The starting design was a 64-residue minibinder that laid one strand and one helix against a bacterial MaoC-like domain-containing protein. All structures and outcomes described here were computed, and remain predictions untested by experiment.

Target: MILKHWPGRTITEAADHLFCLLIGNHHPLHLDSNYAATTQFGRPVVVGNLVFETIFGMSVSDVSGKALANLAIRSIEFLNPTFHGDTVYAHTEVLKKRHSTSKLDRGIVEVRTTGTNQRAEKVCVFERAVMVPCRNGL

Starting binder: GRIRIDMTGGPPKDFLAYQKVMSEIFDILYDEELTKEEKKEELEKLKNKLKEIVGSDVDVTLED

This is the structural model for those sequences.
Amino acid sequence: MILKHWPGRTITEAADHLFCLLIGNHHPLHLDSNYAATTQFGRPVVVGNLVFETIFGMSVSDVSGKALANLAIRSIEFLNPTFHGDTVYAHTEVLKKRHSTSKLDRGIVEVRTTGTNQRAEKVCVFERAVMVPCRNGL
Amino acid sequence: GRIRIDMTGGPPKDFLAYQKVMSEIFDILYDEELTKEEKKEELEKLKNKLKEIVGSDVDVTLED
Repeated sequence: MILKHWPGRTITEAADHLFCLLIGNHHPLHLDSNYAATTQFGRPVVVGNLVFETIFGMSVSDVSGKALANLAIRSIEFLNPTFHGDTVYAHTEVLKKRHSTSKLDRGIVEVRTTGTNQRAEKVCVFERAVMVPCRNGL
Repeated sequence: GRIRIDMTGGPPKDFLAYQKVMSEIFDILYDEELTKEEKKEELEKLKNKLKEIVGSDVDVTLED
């Protein structure tokens, strides 16, 4: 089962700069176009956890809308870089479902969320386990 | 290469400190001056810092 999250999110230079300044990461790779021009990328790179949080947030209403708890975040992988002006799309795949070992009216769903850009390149992938209500026969 | 991060537990109370450390882990991935061994050493320090902020088990792995 694959859930495609709508709409996409364009990550602007202003968003990346604001995020970096708010969290206190002033690394010039994200903030200094002259520095970034000397790197393998030739231009500034969006800080990875902004990309991760963006695709996480895009998934919430479709994946976690009925969730009782978020149990774990696993396998956060930063893949292809994201640049200012890129648009990120996200989809979530259900990996498995199981009953909670402690409560019979609850299930655990494990999912993988994948972020892609407008060039169909993967930029970030992560997995999580969420606790959801369930009925007998799940 | 790439960096894999695994965490257990609930949401961190100090969200800004959490985001700062996560961003520093990401910056190690693209550092052009550190050797692979130096990156592993820096990631070990950041993993321990993240573990303190999250309050539960954390693993950070540098992958080819």

The binder's first strand paired, backbone to backbone, with the target strand carrying I73, S75 and I76. Along its first helix, Q19, S23 and D27 made hydrogen bonds, while F26 and Y30 lay against largely hydrophobic surface. In the following loop, E32 reached target T39 and Q40. Each mutant was built from, and compared with, the best design so far, called the template.

## Mutant 1: D27→H

Under D27→H, interaction with the target was predicted to be disfavoured. The helix aspartate had hydrogen-bonded to target N25 and H30 and rested against target H27. Histidine kept all of this, so the local contacts did not explain the result. Elsewhere, binder G9 gained a backbone bond to target L71, and binder Y30 left target L29.

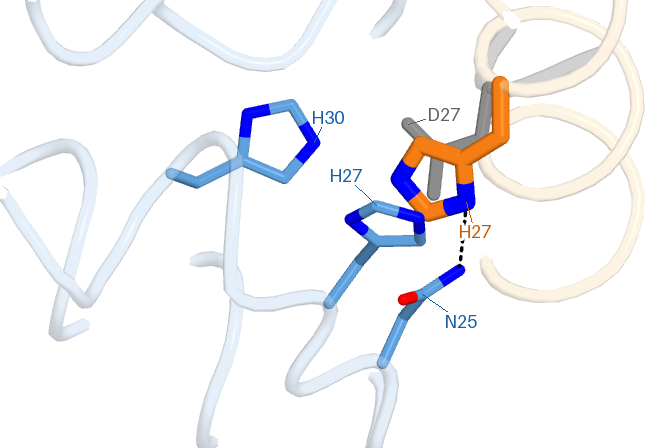
D27→H beside target N25, H27 and H30, with the old side chain gray, the new one orange and target residues blue. The close-ups each come from a single predicted structure, whose polar contacts are dashed; the discussion ignores those that don't recur across predictions.

## Mutant 2: E32→L

In a word, the prediction for E32→L was worse. Glutamate had hydrogen-bonded to both the backbone and side chain of target Q40. Leucine still touched Q40 but lost those bonds and the contact with target T39, suggesting that this loop rewarded a polar partner.

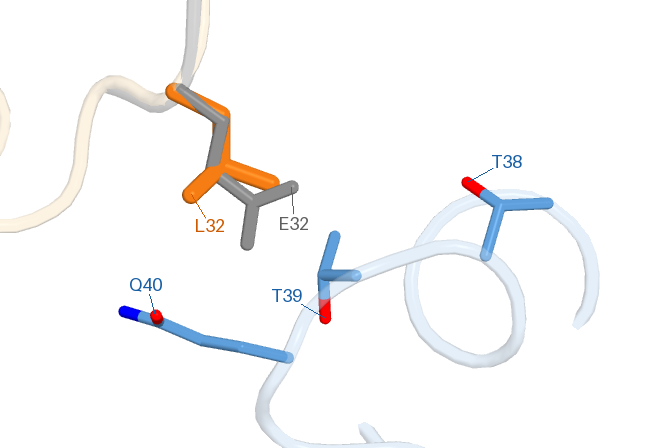
E32→L beside target T38, T39 and Q40.

## Mutant 3: I5→K

Introduced into the binder, I5→K severely compromised the predicted affinity. Isoleucine had sat in the paired strand, against target I76, and the mutant could not be placed reliably on the target. A charged side chain probably suited that hydrophobic neighbour poorly.

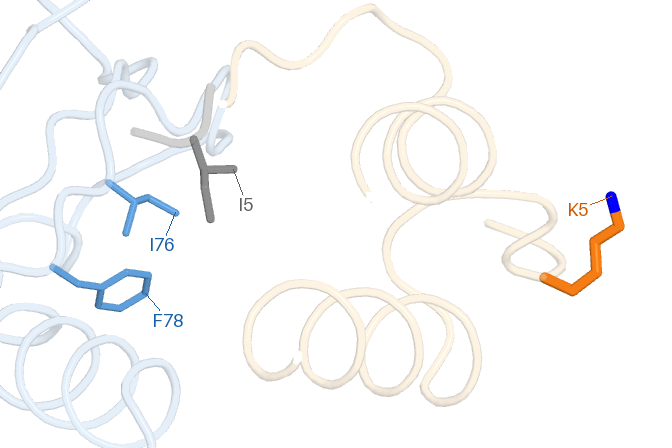
I5→K overlaid on the template's pose, with target I76 and F78.

## Mutant 4: D27→S

On this prediction, D27→S made binding weaker. Serine kept the hydrogen bonds to target N25 and H30 but no longer packed against the latter, and new contacts along the binder helix did not compensate. Aspartate's size or charge may have better suited this histidine-rich patch.

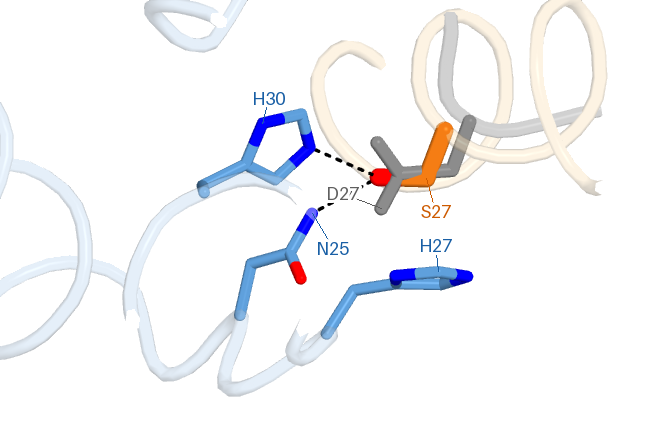
D27→S beside target N25, H27 and H30.

## Mutant 5: I3→V, P11→A, Y30→F

Our model suggested that I3→V, P11→A and Y30→F together hindered recognition of the target. Strand position 3 only grazed the target, and loop position 11 had no stable contact, before or after. Phenylalanine at 30 kept target F41 but lost target L29 and tyrosine's hydrogen bond to the target L79 backbone. The contacts of binder F26 also shifted, and no single replacement could be blamed.

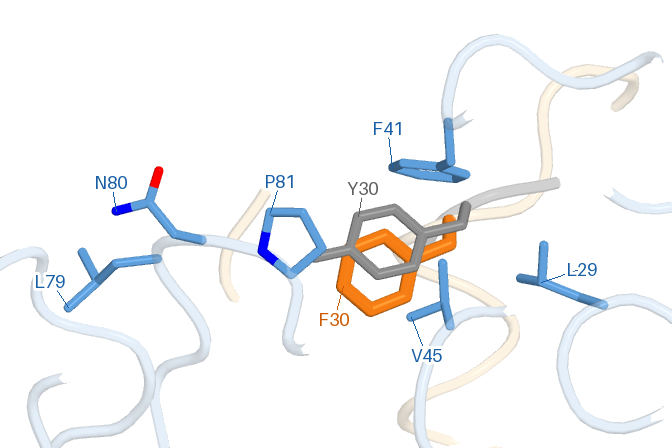
Y30→F among target L29, F41, V45, L79 and P81.

## Mutant 6: K20→R, F26→R, Y30→F

With K20→R, F26→R and Y30→F, the modelled interaction was strongly disfavoured, and no dependable complex emerged. Of these helix residues, K20 had touched target G24, while F26 had nestled among target H30, V45, V47, G48 and F78. Putting a charge into that mostly nonpolar site was a plausible cause, though it was not tested alone.

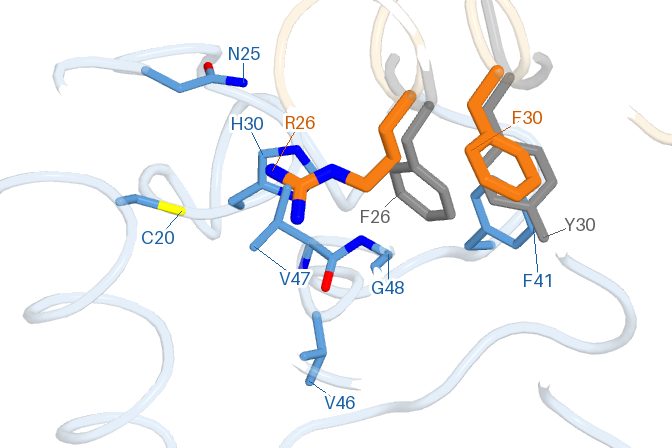
F26→R and Y30→F overlaid on the template's pose, with target H30, F41, V47 and G48.

## Mutant 7: R4→A

The computed verdict on R4→A was much worse. Arginine had stretched across target S75 and E77, and with alanine the binder found no convincing placement. The long, positive side chain may have steadied the strand pairing beside the acidic E77.

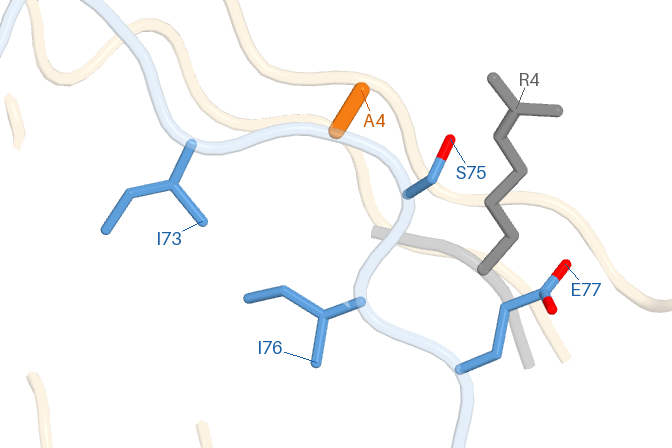
R4→A overlaid on the template's pose, with target I73, S75, I76 and E77.

## Mutant 8: R2→G, R4→M, Y30→A

Together, R2→G, R4→M and Y30→A sharply reduced the expected affinity, leaving the binding geometry uncertain. The strand lost two positive charges near target E77, and the helix lost the ring that had met target L29 and F41. Either loss could have mattered.

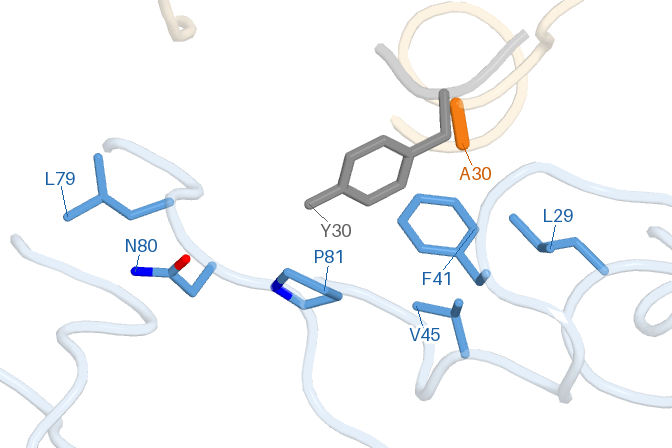
Y30→A overlaid on the template's pose, with target L29, F41 and L79.

## Mutant 9: I5→V, Y18→F, Q19→N

As modelled, I5→V, Y18→F and Q19→N made binding stronger. Valine, which suits strands, kept the backbone pairing with target I76, though not S75. Position 18 stayed peripheral, and the shorter amide of N19 still hydrogen-bonded to target N49 and E53. Binder P11, F15 and M22 gained contacts with target N70, E53 and I76, respectively, hinting that the binder had settled differently. The credit could not be divided, and all three replacements entered the template.

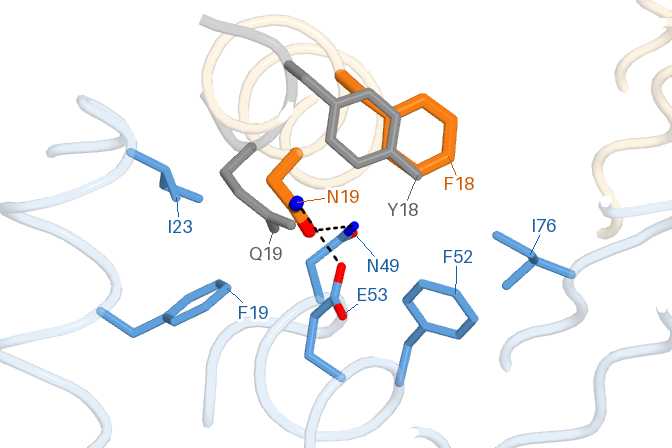
Q19→N and Y18→F among target F19, I23, N49, F52 and E53.

## Mutant 10: M7→H, F26→Y, Y30→V

The model indicated that M7→H, F26→Y and Y30→V impaired recognition. Position 7 exchanged packing against target I73 for a backbone bond to target R74, and position 26 still met target F78. Valine at 30 kept target F41 and made a backbone bond to target Q40, but lost target L29. Reduced hydrophobic packing may have outweighed the new bonds.

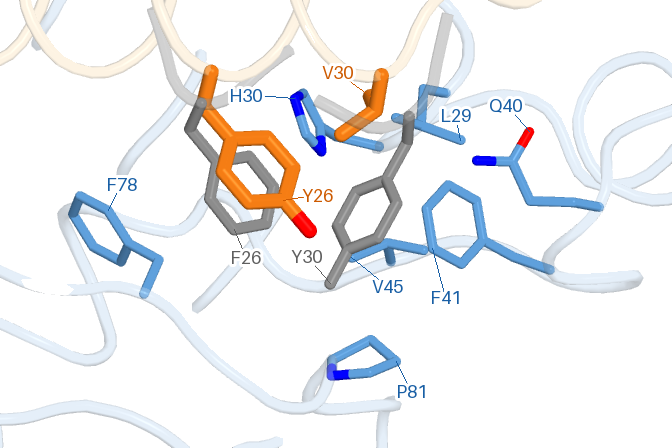
Y30→V and F26→Y among target L29, Q40, F41 and F78.

## Mutant 11: G1→K, I3→M, M7→E

Under G1→K, I3→M and M7→E, interaction was predicted to be heavily disfavoured. The terminal lysine only brushed the target, while M3 gained backbone pairing and packing with target F78. Glutamate at 7 bonded through its backbone to target R74 but gave up target I73. A charge beside that isoleucine may have been costly, although the contacts alone did not explain so large a drop.

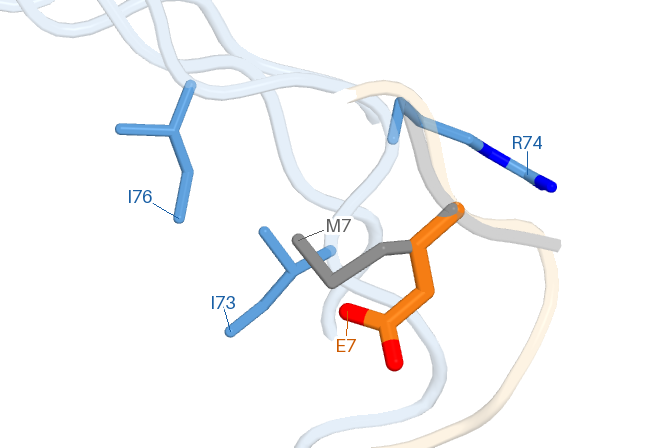
M7→E beside target I73, R74 and I76.

## Mutant 12: K36→R

Summed up in a word, the prediction for K36→R was neutral. This position lay on the binder's second helix, where neither residue held a lasting target contact, and the charge was conserved. The template kept its lysine.

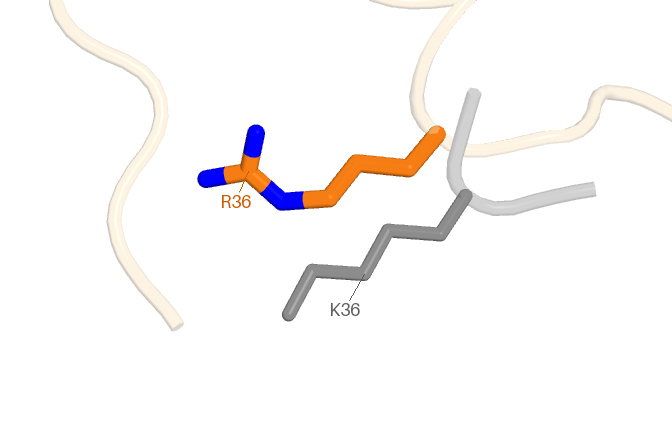
K36→R, with no target residue near enough to draw.

## Mutant 13: R2→A, I3→S, D27→S

Once introduced, R2→A, I3→S and D27→S greatly lowered the predicted affinity, and no trustworthy pose remained. In the template, R2 had formed a salt bridge with target E77 and touched target L79, which alanine was ill equipped to do. The mutant also lost a hydrophobic strand residue and repeated the unfavourable replacement of mutant 4, so several costs may have added up.

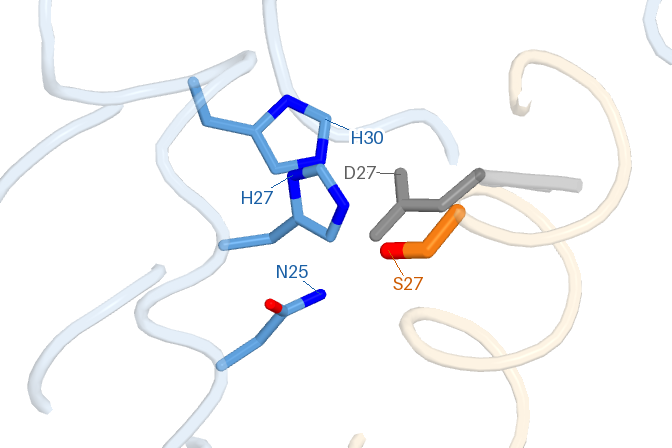
D27→S beside target N25, H27 and H30.

## Mutant 14: Y30→F

On this prediction, Y30→F strengthened binding. Tyrosine had touched target L29 and F41, but in this template it lacked its original hydrogen bond to target L79. Phenylalanine kept both contacts and added target V45, F78 and P81, while binder L29 also reached target F78. Removing the hydroxyl probably let the ring settle into this hydrophobic pocket. The same replacement had appeared in mutants 5 and 6, but with other changes and on an earlier template. This time it was carried forward.

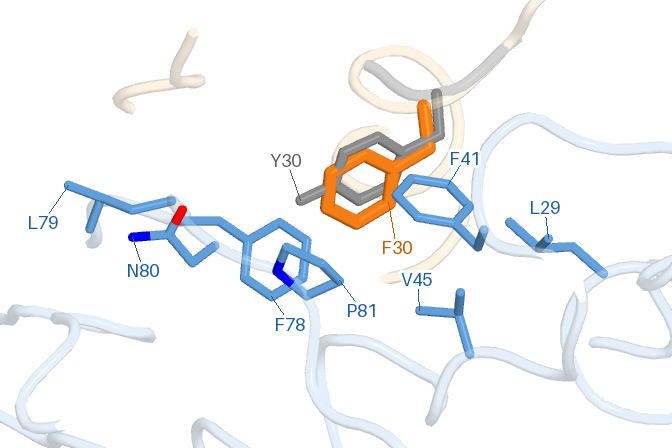
Y30→F among target L29, F41, V45, F78 and P81.

## Mutant 15: G9→D, F15→Y, F30→K

Our model suggested that G9→D, F15→Y and F30→K badly hindered recognition, and it offered no reliable complex. Binder G9 had skimmed target L71 to I73, and F15 had leaned on target E53. The likeliest culprit was lysine in the nonpolar pocket that F30 had filled, though its effect was not isolated.

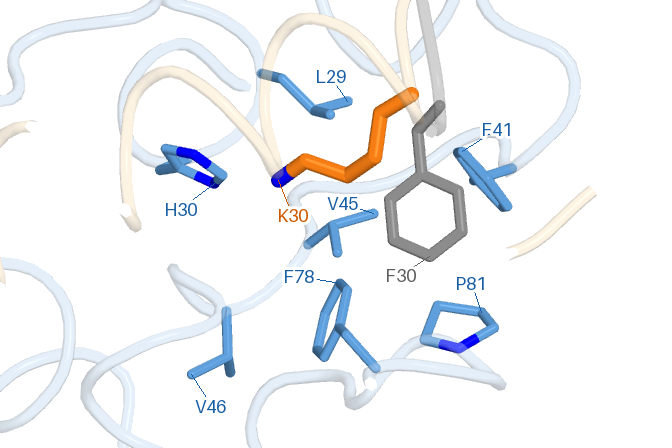
F30→K overlaid on the template's pose, with target L29, F41, V45, F78 and P81.

## Mutant 16: I3→F, S23→A, E32→R

With I3→F, S23→A and E32→R, the computed interaction was strongly disfavoured. Position 3 touched target F78 but lost its backbone bond there, alanine dropped serine's hydrogen bond to target N25, and arginine lost glutamate's bonds to target Q40. The salt bridge from binder R2 to target E77 also disappeared. These scattered polar losses probably outweighed new contacts with target S75.

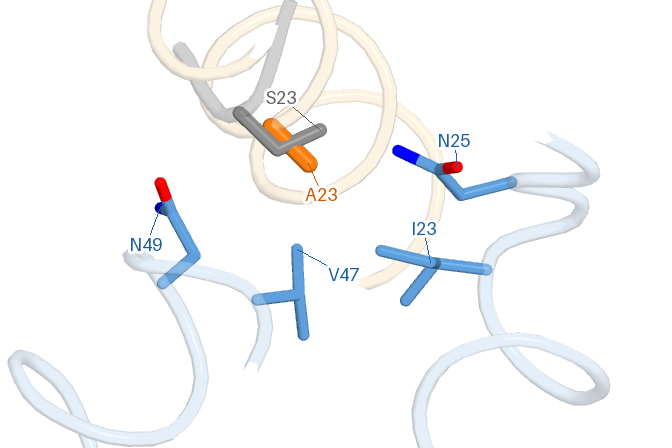
S23→A among target I23, N25, V47 and N49.

## Mutant 17: R4→K, V5→N, L29→R

In short, R4→K, V5→N and L29→R were predicted to be far worse, with no clear docking position. Lysine retained the charge that had paired with target E77. However, asparagine put a polar, poor strand former opposite target I76, and arginine replaced a leucine that had rested on target F78 and L79. Any of the three could have contributed.

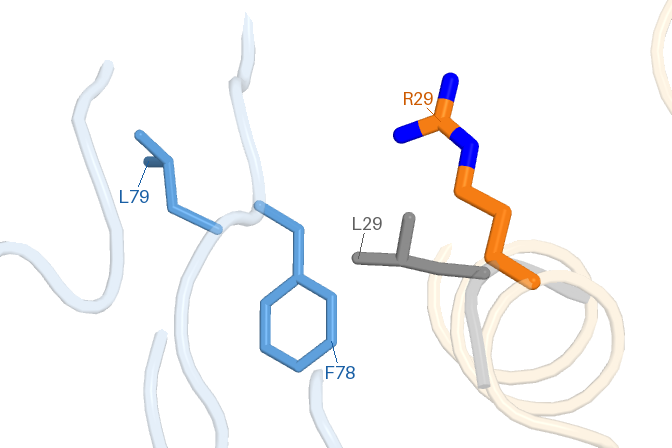
Binder L29→R overlaid on the template's pose, with target F78 and L79.

## What the target wanted

The best design in these predictions carried I5→V, Y18→F, Q19→N and Y30→F.

Final binder: GRIRVDMTGGPPKDFLAFNKVMSEIFDILFDEELTKEEKKEELEKLKNKLKEIVGSDVDVTLED

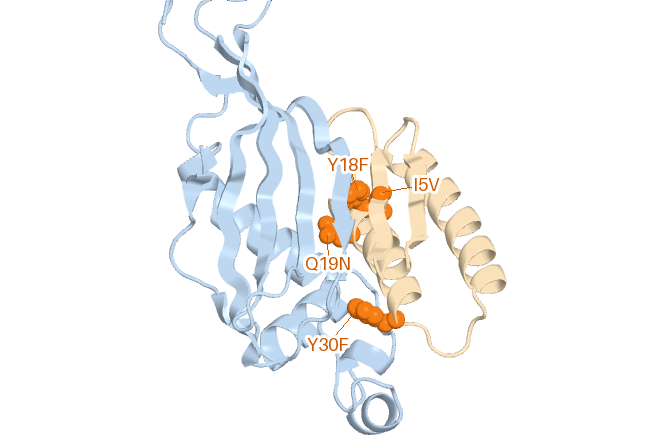
The whole final complex, with the target pale blue, the binder pale orange and side chains that differ from the start as orange spheres.

The predictions favoured a binder strand paired along target R74 to F78, with arginines at 2 and 4 beside target E77 and hydrophobic residues at 3, 5 and 7. On the binder helix, they favoured nonpolar side chains at 26, 29 and 30 around target F78, most clearly phenylalanine at 30. They also favoured matched polar partners: an amide at 19 for target N49 and E53, serine at 23 for target N25, aspartate at 27 for target N25 and H30, and glutamate at 32 for target Q40.

Single replacements argued against trimming binder R4 to alanine, putting lysine at 5, or giving up the acids at 27 and 32. Combined replacements argued, less decisively, against charges at 7, 26, 29 and 30, where the target offered mainly hydrophobic surface.